The target is an HMA domain-containing protein from the Microgenomates group.

Target sequence: MKTGRAEAEGADAEANSMSEPHIQTVRISGITCGACVRLITRKLSQMEEVDAVVSVDLNGLVHAAVNKTCTEEDFEQALTGTLYTVESIQ

Starting nanobody, numbered sequentially along the chain: QVQLQESGGGLVQAGGSLRLSCAASGRSISDYNMGWFRQAPGKEREFVAAVLARTGRIYNADSVKGRFTISRDNAKNTVSLQMNSLKPEDTAVYYCAAFRFDPETGELLLYWGQGTQVTVSS

Co-folded model of the target and the binder:
Amino acid sequence: MKTGRAEAEGADAEANSMSEPHIQTVRISGITCGACVRLITRKLSQMEEVDAVVSVDLNGLVHAAVNKTCTEEDFEQALTGTLYTVESIQ
Amino acid sequence: QVQLQESGGGLVQAGGSLRLSCAASGRSISDYNMGWFRQAPGKEREFVAAVLARTGRIYNADSVKGRFTISRDNAKNTVSLQMNSLKPEDTAVYYCAAFRFDPETGELLLYWGQGTQVTVSS
Repeated sequence: MKTGRAEAEGADAEANSMSEPHIQTVRISGITCGACVRLITRKLSQMEEVDAVVSVDLNGLVHAAVNKTCTEEDFEQALTGTLYTVESIQ
Repeated sequence: QVQLQESGGGLVQAGGSLRLSCAASGRSISDYNMGWFRQAPGKEREFVAAVLARTGRIYNADSVKGRFTISRDNAKNTVSLQMNSLKPEDTAVYYCAAFRFDPETGELLLYWGQGTQVTVSS
């Protein structure tokens, strides 16, 4: 579904690809082992914006299938209470 | 539990097309998200495409958007990747994957096929 502010809300805003299902690639620091991968996968999979975690590798690269573009802050919030931090989003 | 076998790889000239197929056995793929990854020599495995079980949503890596199409056939227990407008940089071993997050255990259930080589000559 696209987000718009068309005539229903008096807007002519056009939804861009950021509101469509897409992959966000996130680099996360602090990953050292397979247990890190499982914890990160669990935390990210709990986000409402995330339809699925596709992969998490030991170099900290995460592919997340999202239904709405997430910010670094959104991902950091999901990792609250862990030692992992978001380095970047592609 | 889920065994995956890819087929359809080969040598093709740039600009050409190939269709990869992935046959699943052991369990129905209807409960599994399905995807394709690839790995070129000396590079990390990278995401290519996925189709989700619950919603049917399709995801493509930016590098293949408009050129590759993933589809699934739950009745045949297969997933396919139609690859058009192939480029030399698409050369890689292509892997089928089945994945599902289990909220009760917190595990990512992830199964890989053995891979099929795709070589695109210039």

Every structure and binding outcome here comes from computation, and none has been measured.

Does R57N+Y59K+F101R make a stronger binder than the starting nanobody, or a weaker one?

Result: A weaker one, by prediction. The swaps move a positive charge along CDR2, add another in CDR3 and remove two aromatic rings. Neither design docks convincingly, so contacts cannot explain the drop.

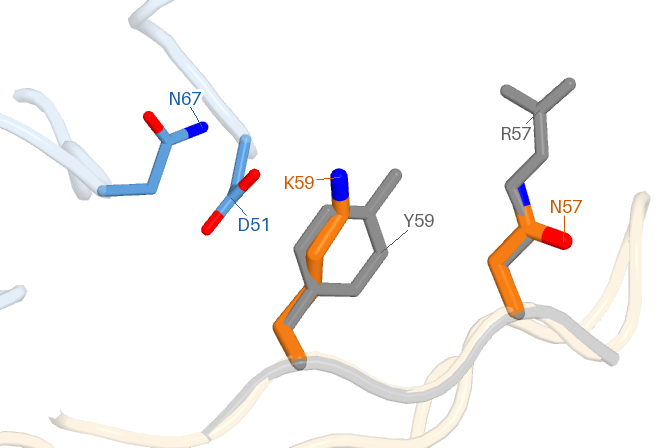
R57N and Y59K near target D51 and N67, with the old binder overlaid on the new pose (old side chains gray, new ones orange, target residues blue). In every panel, a dashed line is a polar contact in that particular model; the text follows the consensus of the predictions, so the two can differ.

Should L52K+R57K go into affinity maturation?

Result: No; it seems to undermine predicted binding. Lysines replace a hydrophobic leucine and an arginine in CDR2. With no reliable pose, the cause stays open.

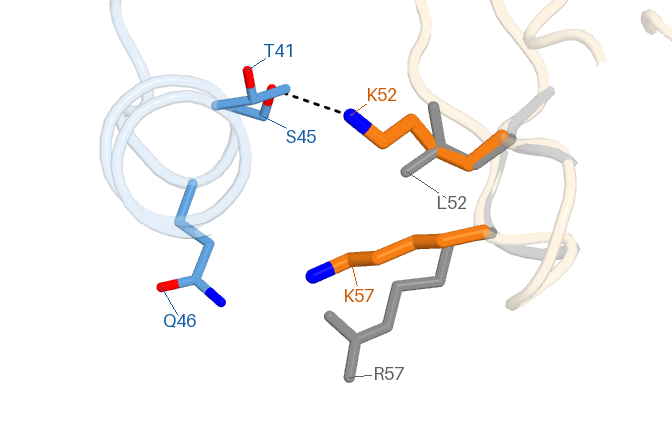
L52K and R57K near target T41, S45 and Q46, with the old binder overlaid on the new pose.

Does Y59N+F99W favor or disfavor binding?

Result: It disfavors modelled binding. CDR2 loses a ring and CDR3 gets a larger one, but the nanobody's placement remains too uncertain to interpret.

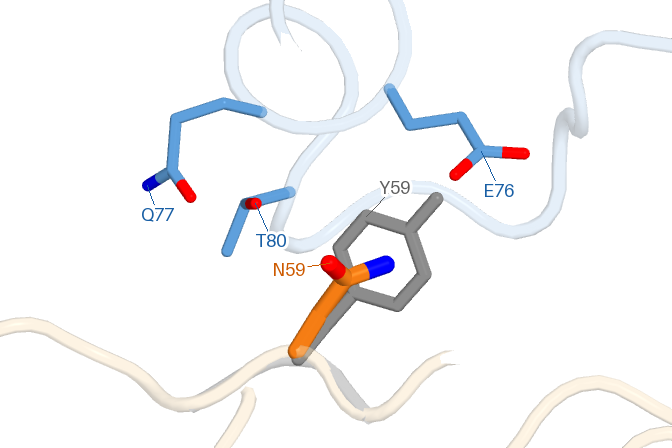
Y59N near target E76, Q77 and T80, with the old binder overlaid on the new pose.

Is binding gained or reduced with Y59V?

Result: Reduced, the prediction says. This lone swap hints that the CDR2 tyrosine offers something a small valine cannot, though no trustworthy contacts show what.

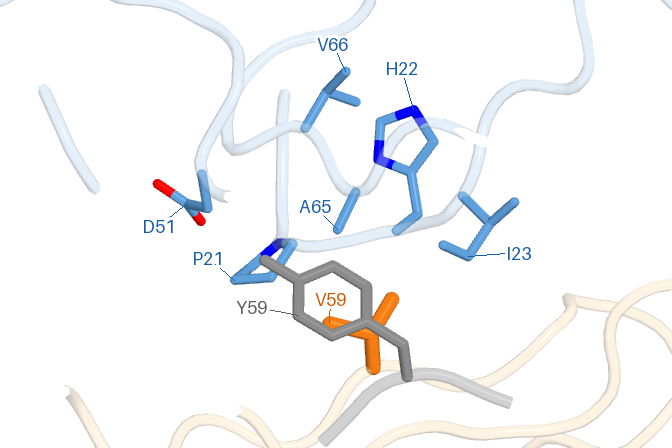
Y59V near target P21, H22, I23 and A65.

Is the F101W variant a stronger binder or a weaker one?

Result: A weaker one, as computed. Enlarging this CDR3 ring leaves the pose unresolved and the loss unexplained. The starting nanobody remains the best design so far.

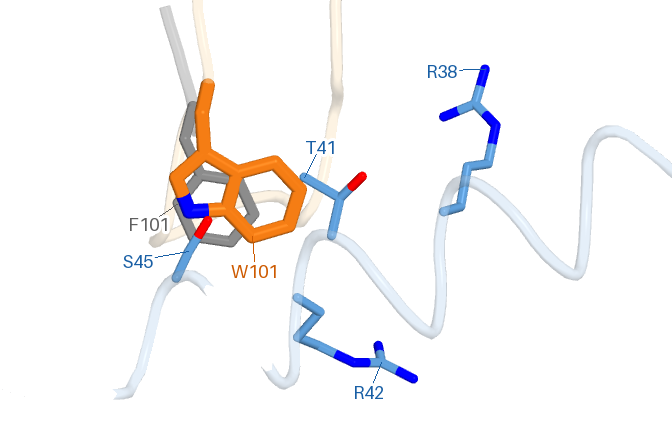
F101W near target R38, T41, R42 and S45.

Is R57V worth carrying forward?

Result: Optional; predicted binding seems unaffected. A credible pose does appear, with the CDR2 valine against target P21, but the swap is not kept.

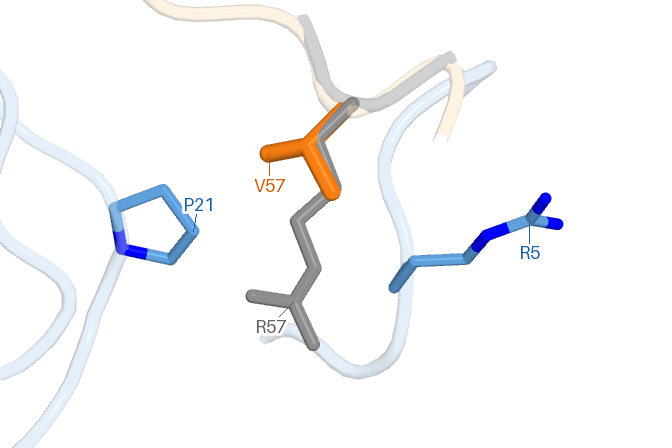
R57V near target R5 and P21, with the old binder overlaid on the new pose.

Does N33E help or hinder binding?

Result: It helps predicted binding greatly, and is kept. The nanobody now has a well-defined pose, yet its new CDR1 glutamate only grazes target strand residues A52, V53 and V54. It forms no salt bridge, and such light contact does not explain so large a gain.

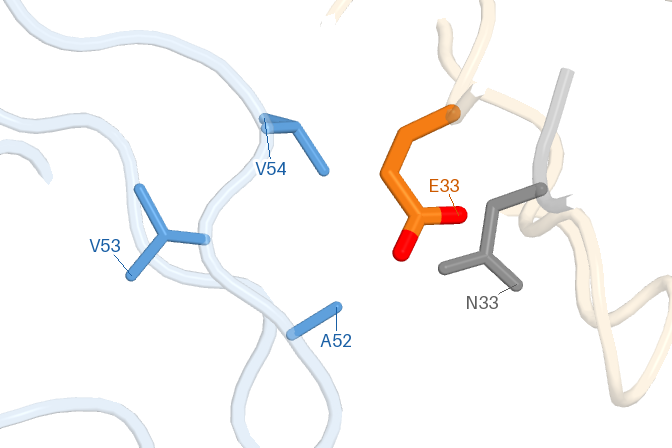
N33E beside target A52, V53 and V54.

Is binding gained or reduced with R57M?

Result: Neither; modelled binding is about unchanged, so arginine stays. Binder R57 rests on target P21 and forms a salt bridge with target D51. Methionine keeps only the proline contact, which suggests the salt bridge is dispensable.

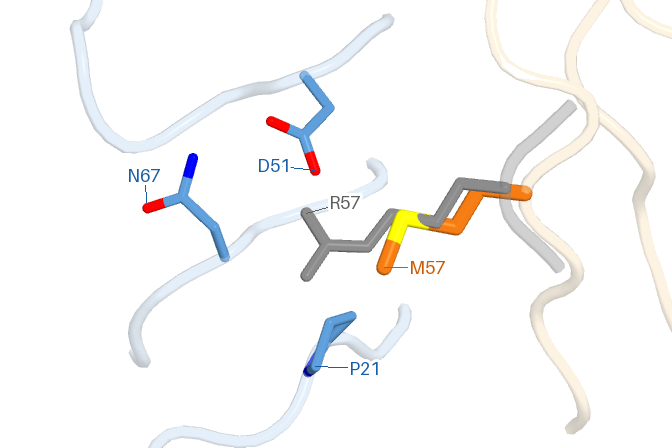
R57M near target P21, D51 and N67.

Which describes F99L: a stronger binder than the best design so far, or a weaker one?

Result: A stronger one in the prediction, so it joins N33E. The CDR3 phenylalanine lies along target V53, V54, S55 and V56. Leucine covers V53 through S55, while binder L110 takes up V56. Binder E33 also settles against target A52, and binder E44 gains a hydrogen bond to target Q90. A smaller hydrophobic side chain may let its neighbors sit closer.

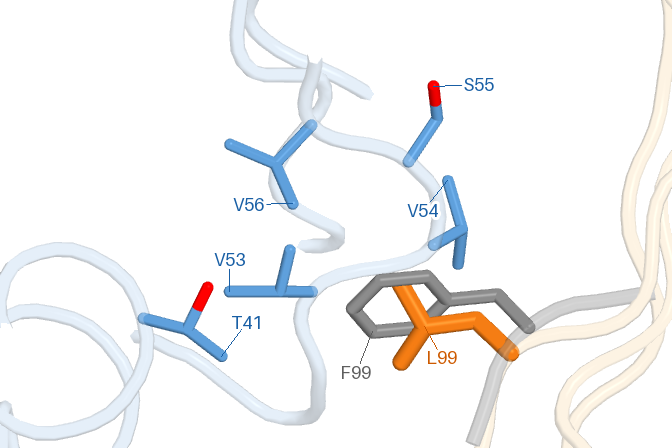
F99L beside target T41 and V53 through V56.

Should L99I go forward?

Result: No; it is expected to weaken binding. Of leucine's contacts with target V53, V54 and S55, isoleucine retains only V54. Binder L110 loses target V56, and binder E44 loses its bond to target Q90. The two side chains are the same size, so branching nearer the backbone probably fits this strand less well.

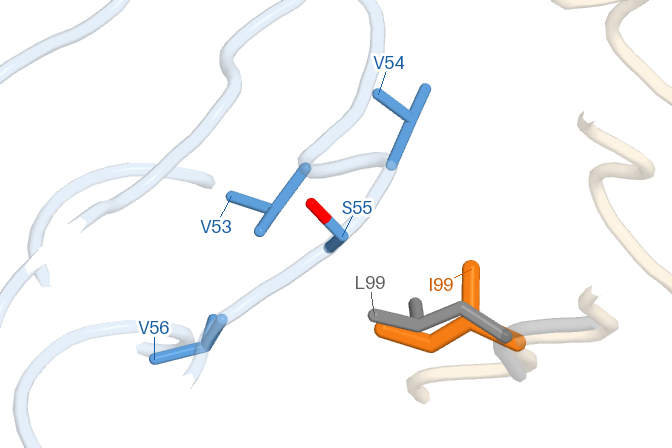
L99I beside target V53 through V56.

Does R57P favor or disfavor binding?

Result: It strongly disfavors computed binding, and is dropped. Where arginine meets target P21 and D51, the proline variant has no dependable pose at all. Since valine and methionine are tolerated here, the likely problem is proline's constrained backbone distorting CDR2.

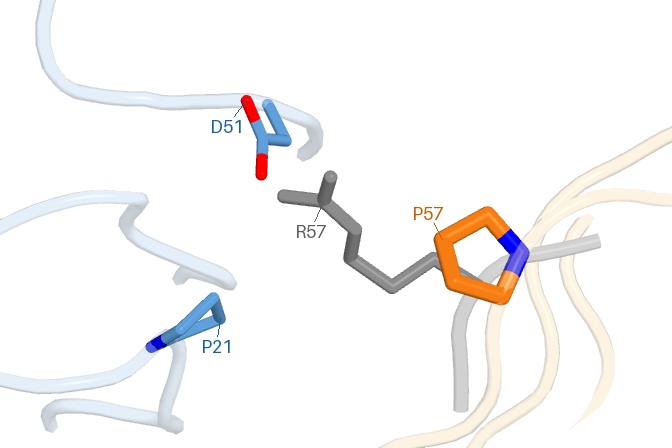
R57P near target P21 and D51, with the variant overlaid on the earlier design's pose.

Is binding gained or reduced with F101Y+G106D?

Result: Gained, by prediction, and both CDR3 swaps are kept. Tyrosine lies against target helix residues T41, R42 and S45, just as phenylalanine does. Glycine only brushes target R38, whereas aspartate presses against it and forms salt bridges with both R38 and R42. An acid suits this positive patch, although the trial cannot divide credit between the swaps.

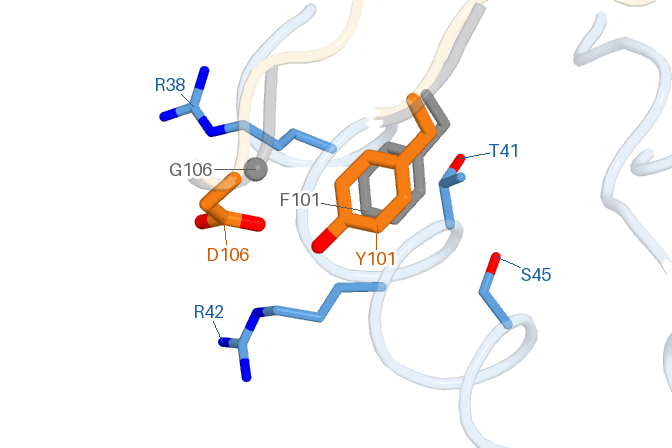
F101Y and G106D beside target R38, T41, R42 and S45.

Does Y101E make a stronger binder or a weaker one?

Result: A far weaker one, as modelled, so tyrosine stays. Glutamate hardly reaches target T41, R42 and S45, where the ring sits. Binder D106 loses its hold on target R38, and binder E44 its bond to target Q90. New contacts from binder F47 to target V54 and H63 do not compensate. Despite the nearby arginines, this position appears to need a suitably sized ring more than a negative charge.

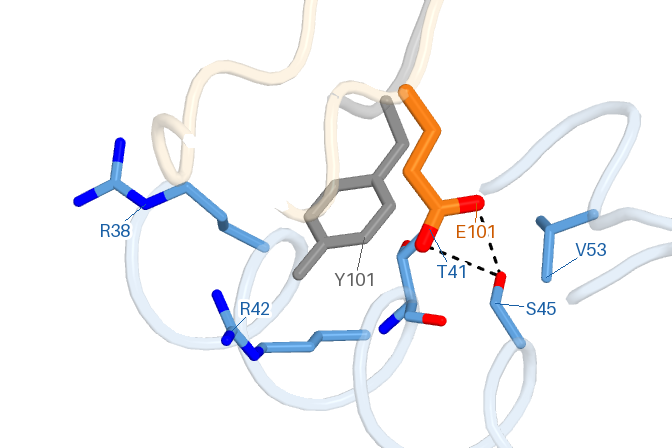
Y101E near target R38, T41, R42 and S45.

Does D106N belong in the maturing nanobody?

Result: No; it seems to lower predicted affinity. Asparagine still leans on target R38 but loses the salt bridges to R38 and R42. Because it is shaped much like aspartate, the comparison points to charge as the useful feature.

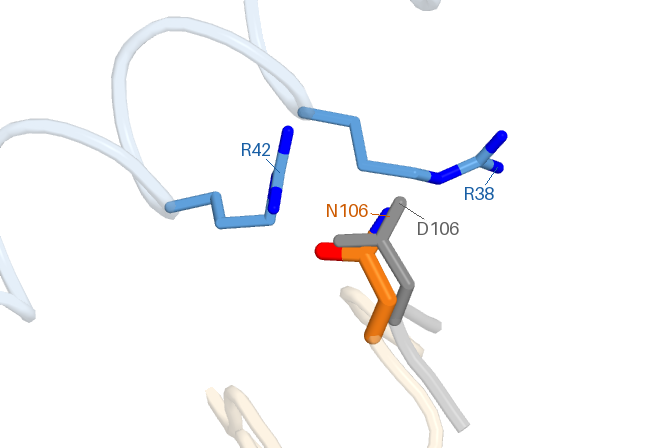
D106N beside target R38 and R42.

Does L52S help or hinder binding?

Result: It sharply hinders modelled binding, and is discarded. The CDR2 leucine sits against target A52. Serine instead hydrogen-bonds to target D51, which also gains a salt bridge from binder R54 and a hydrogen bond from binder T55. Binder E33 picks up target V54 too. However, binder Y101 slips off target S45, binder D106 loses its salt bridge to target R38, and binder E44 releases target Q90. The new polar bonds seem a poor exchange for hydrophobic contact and a firm hold on the helix.

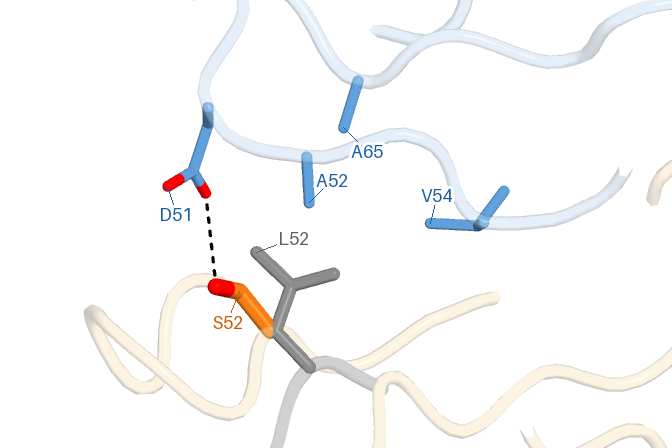
L52S near target D51, A52, V54 and A65.

Is binding gained or reduced with E33N+R57M+I58T?

Result: Reduced in the prediction, so none is kept. Back as asparagine, binder residue 33 merely skims target A52 and V53. Methionine retains target P21 without the D51 salt bridge, and binder residue 58 has no lasting target contact in either form. Hydrogen bonds from binder E44 and Y59 to target Q90 and D51, respectively, disappear. The earlier single swaps make E33N the leading suspect, but I58T may contribute.

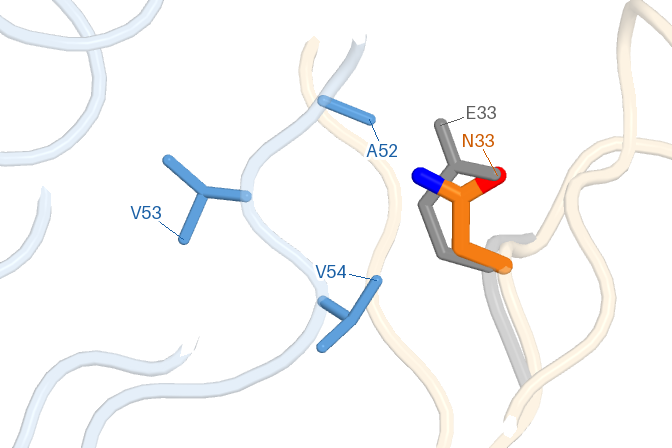
E33N beside target A52, V53 and V54.

Is the I29L+Y32F+R57M variant stronger or weaker than the best design so far?

Result: A stronger binder, as computed, and all three swaps are kept. CDR1 residues 29 and 32 make no consistent target contact before or after. Methionine again holds target P21 and gives up D51, which also loses its hydrogen bond from binder Y59. Meanwhile, binder framework residue W112 comes to rest on target V56 and D57. The loops may be subtly reseating the nanobody, but no single swap can be credited.

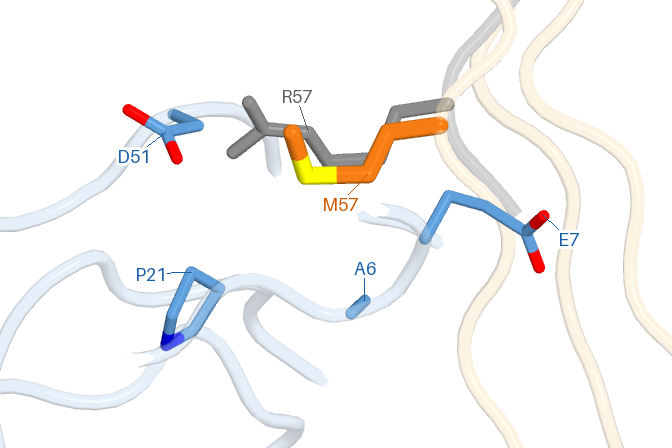
R57M near target A6, E7, P21 and D51.

Should E33I+Y59S+L99S go into affinity maturation?

Result: No; it seems to undermine predicted binding severely. Binder residue 33 moves from target A52 to V54. Binder Y59 spreads across target P21, H22, I23 and A65, whereas serine only grazes P21 through I23. Serine at binder position 99 touches target V54 and hydrogen-bonds to its backbone, but abandons V53 and S55.

The pose shifts as well. Binder F37 and A50 lose target S55 and V54, and binder R45 loses its salt bridge to target D57, while binder E44, D106 and L108 find new contacts with target L61, R42 and S55. Lost hydrophobic surface is a plausible cause, though the three swaps cannot be separated.

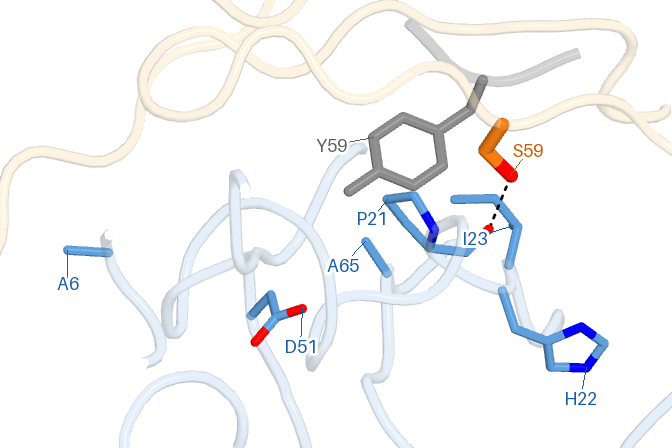
Y59S near target P21, H22, I23 and A65.

The best design overall carries I29L+Y32F+N33E+R57M+F99L+F101Y+G106D. It has a confidently modelled interface and is predicted to bind far better than the start.

Final sequence: QVQLQESGGGLVQAGGSLRLSCAASGRSLSDFEMGWFRQAPGKEREFVAAVLARTGMIYNADSVKGRFTISRDNAKNTVSLQMNSLKPEDTAVYYCAALRYDPETDELLLYWGQGTQVTVSS

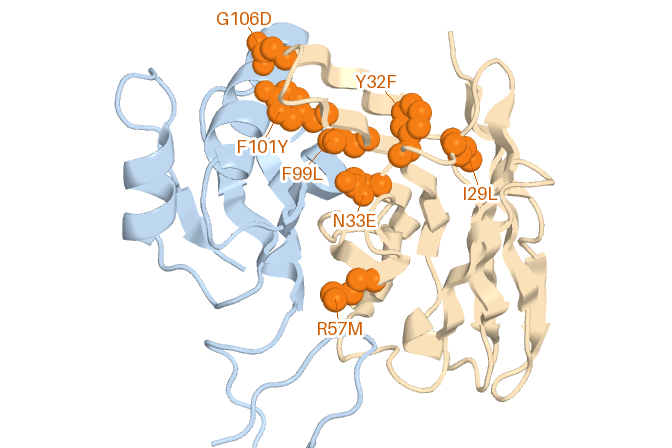
The final complex, with the target pale blue, the binder pale orange and side chains that differ from the start as orange spheres.

What does this target want from a binder? Along its strands, the predictions favor well-fitted hydrophobic side chains: binder L52 on target A52, binder L99 across target V53 through S55, and binder Y59 over target P21 through I23 and A65. Binder A50 and L110 extend that surface, along with framework residues F37, F47 and W112, while binder E44 and R45 form salt bridges with target R27 and D57.

On the helix, the predictions favor tyrosine or phenylalanine at binder position 101, against target T41, R42 and S45. They also favor aspartate at binder position 106, which in the final design forms a salt bridge with target R42 and a backbone hydrogen bond with target R38. Binder L108 covers target V37, R38 and T41 alongside. Elsewhere on the binder, glutamate beats asparagine at 33 for reasons the contacts leave unclear, and 57 accepts arginine, methionine or valine.

The predictions argue against proline at binder position 57, serine at 52, isoleucine at 99, glutamate at 101 and asparagine at 106. More tentatively, they discourage tryptophan at 101 and replacing Y59. Above all, they favor preserving snug hydrophobic contacts, even when a polar swap offers new hydrogen bonds.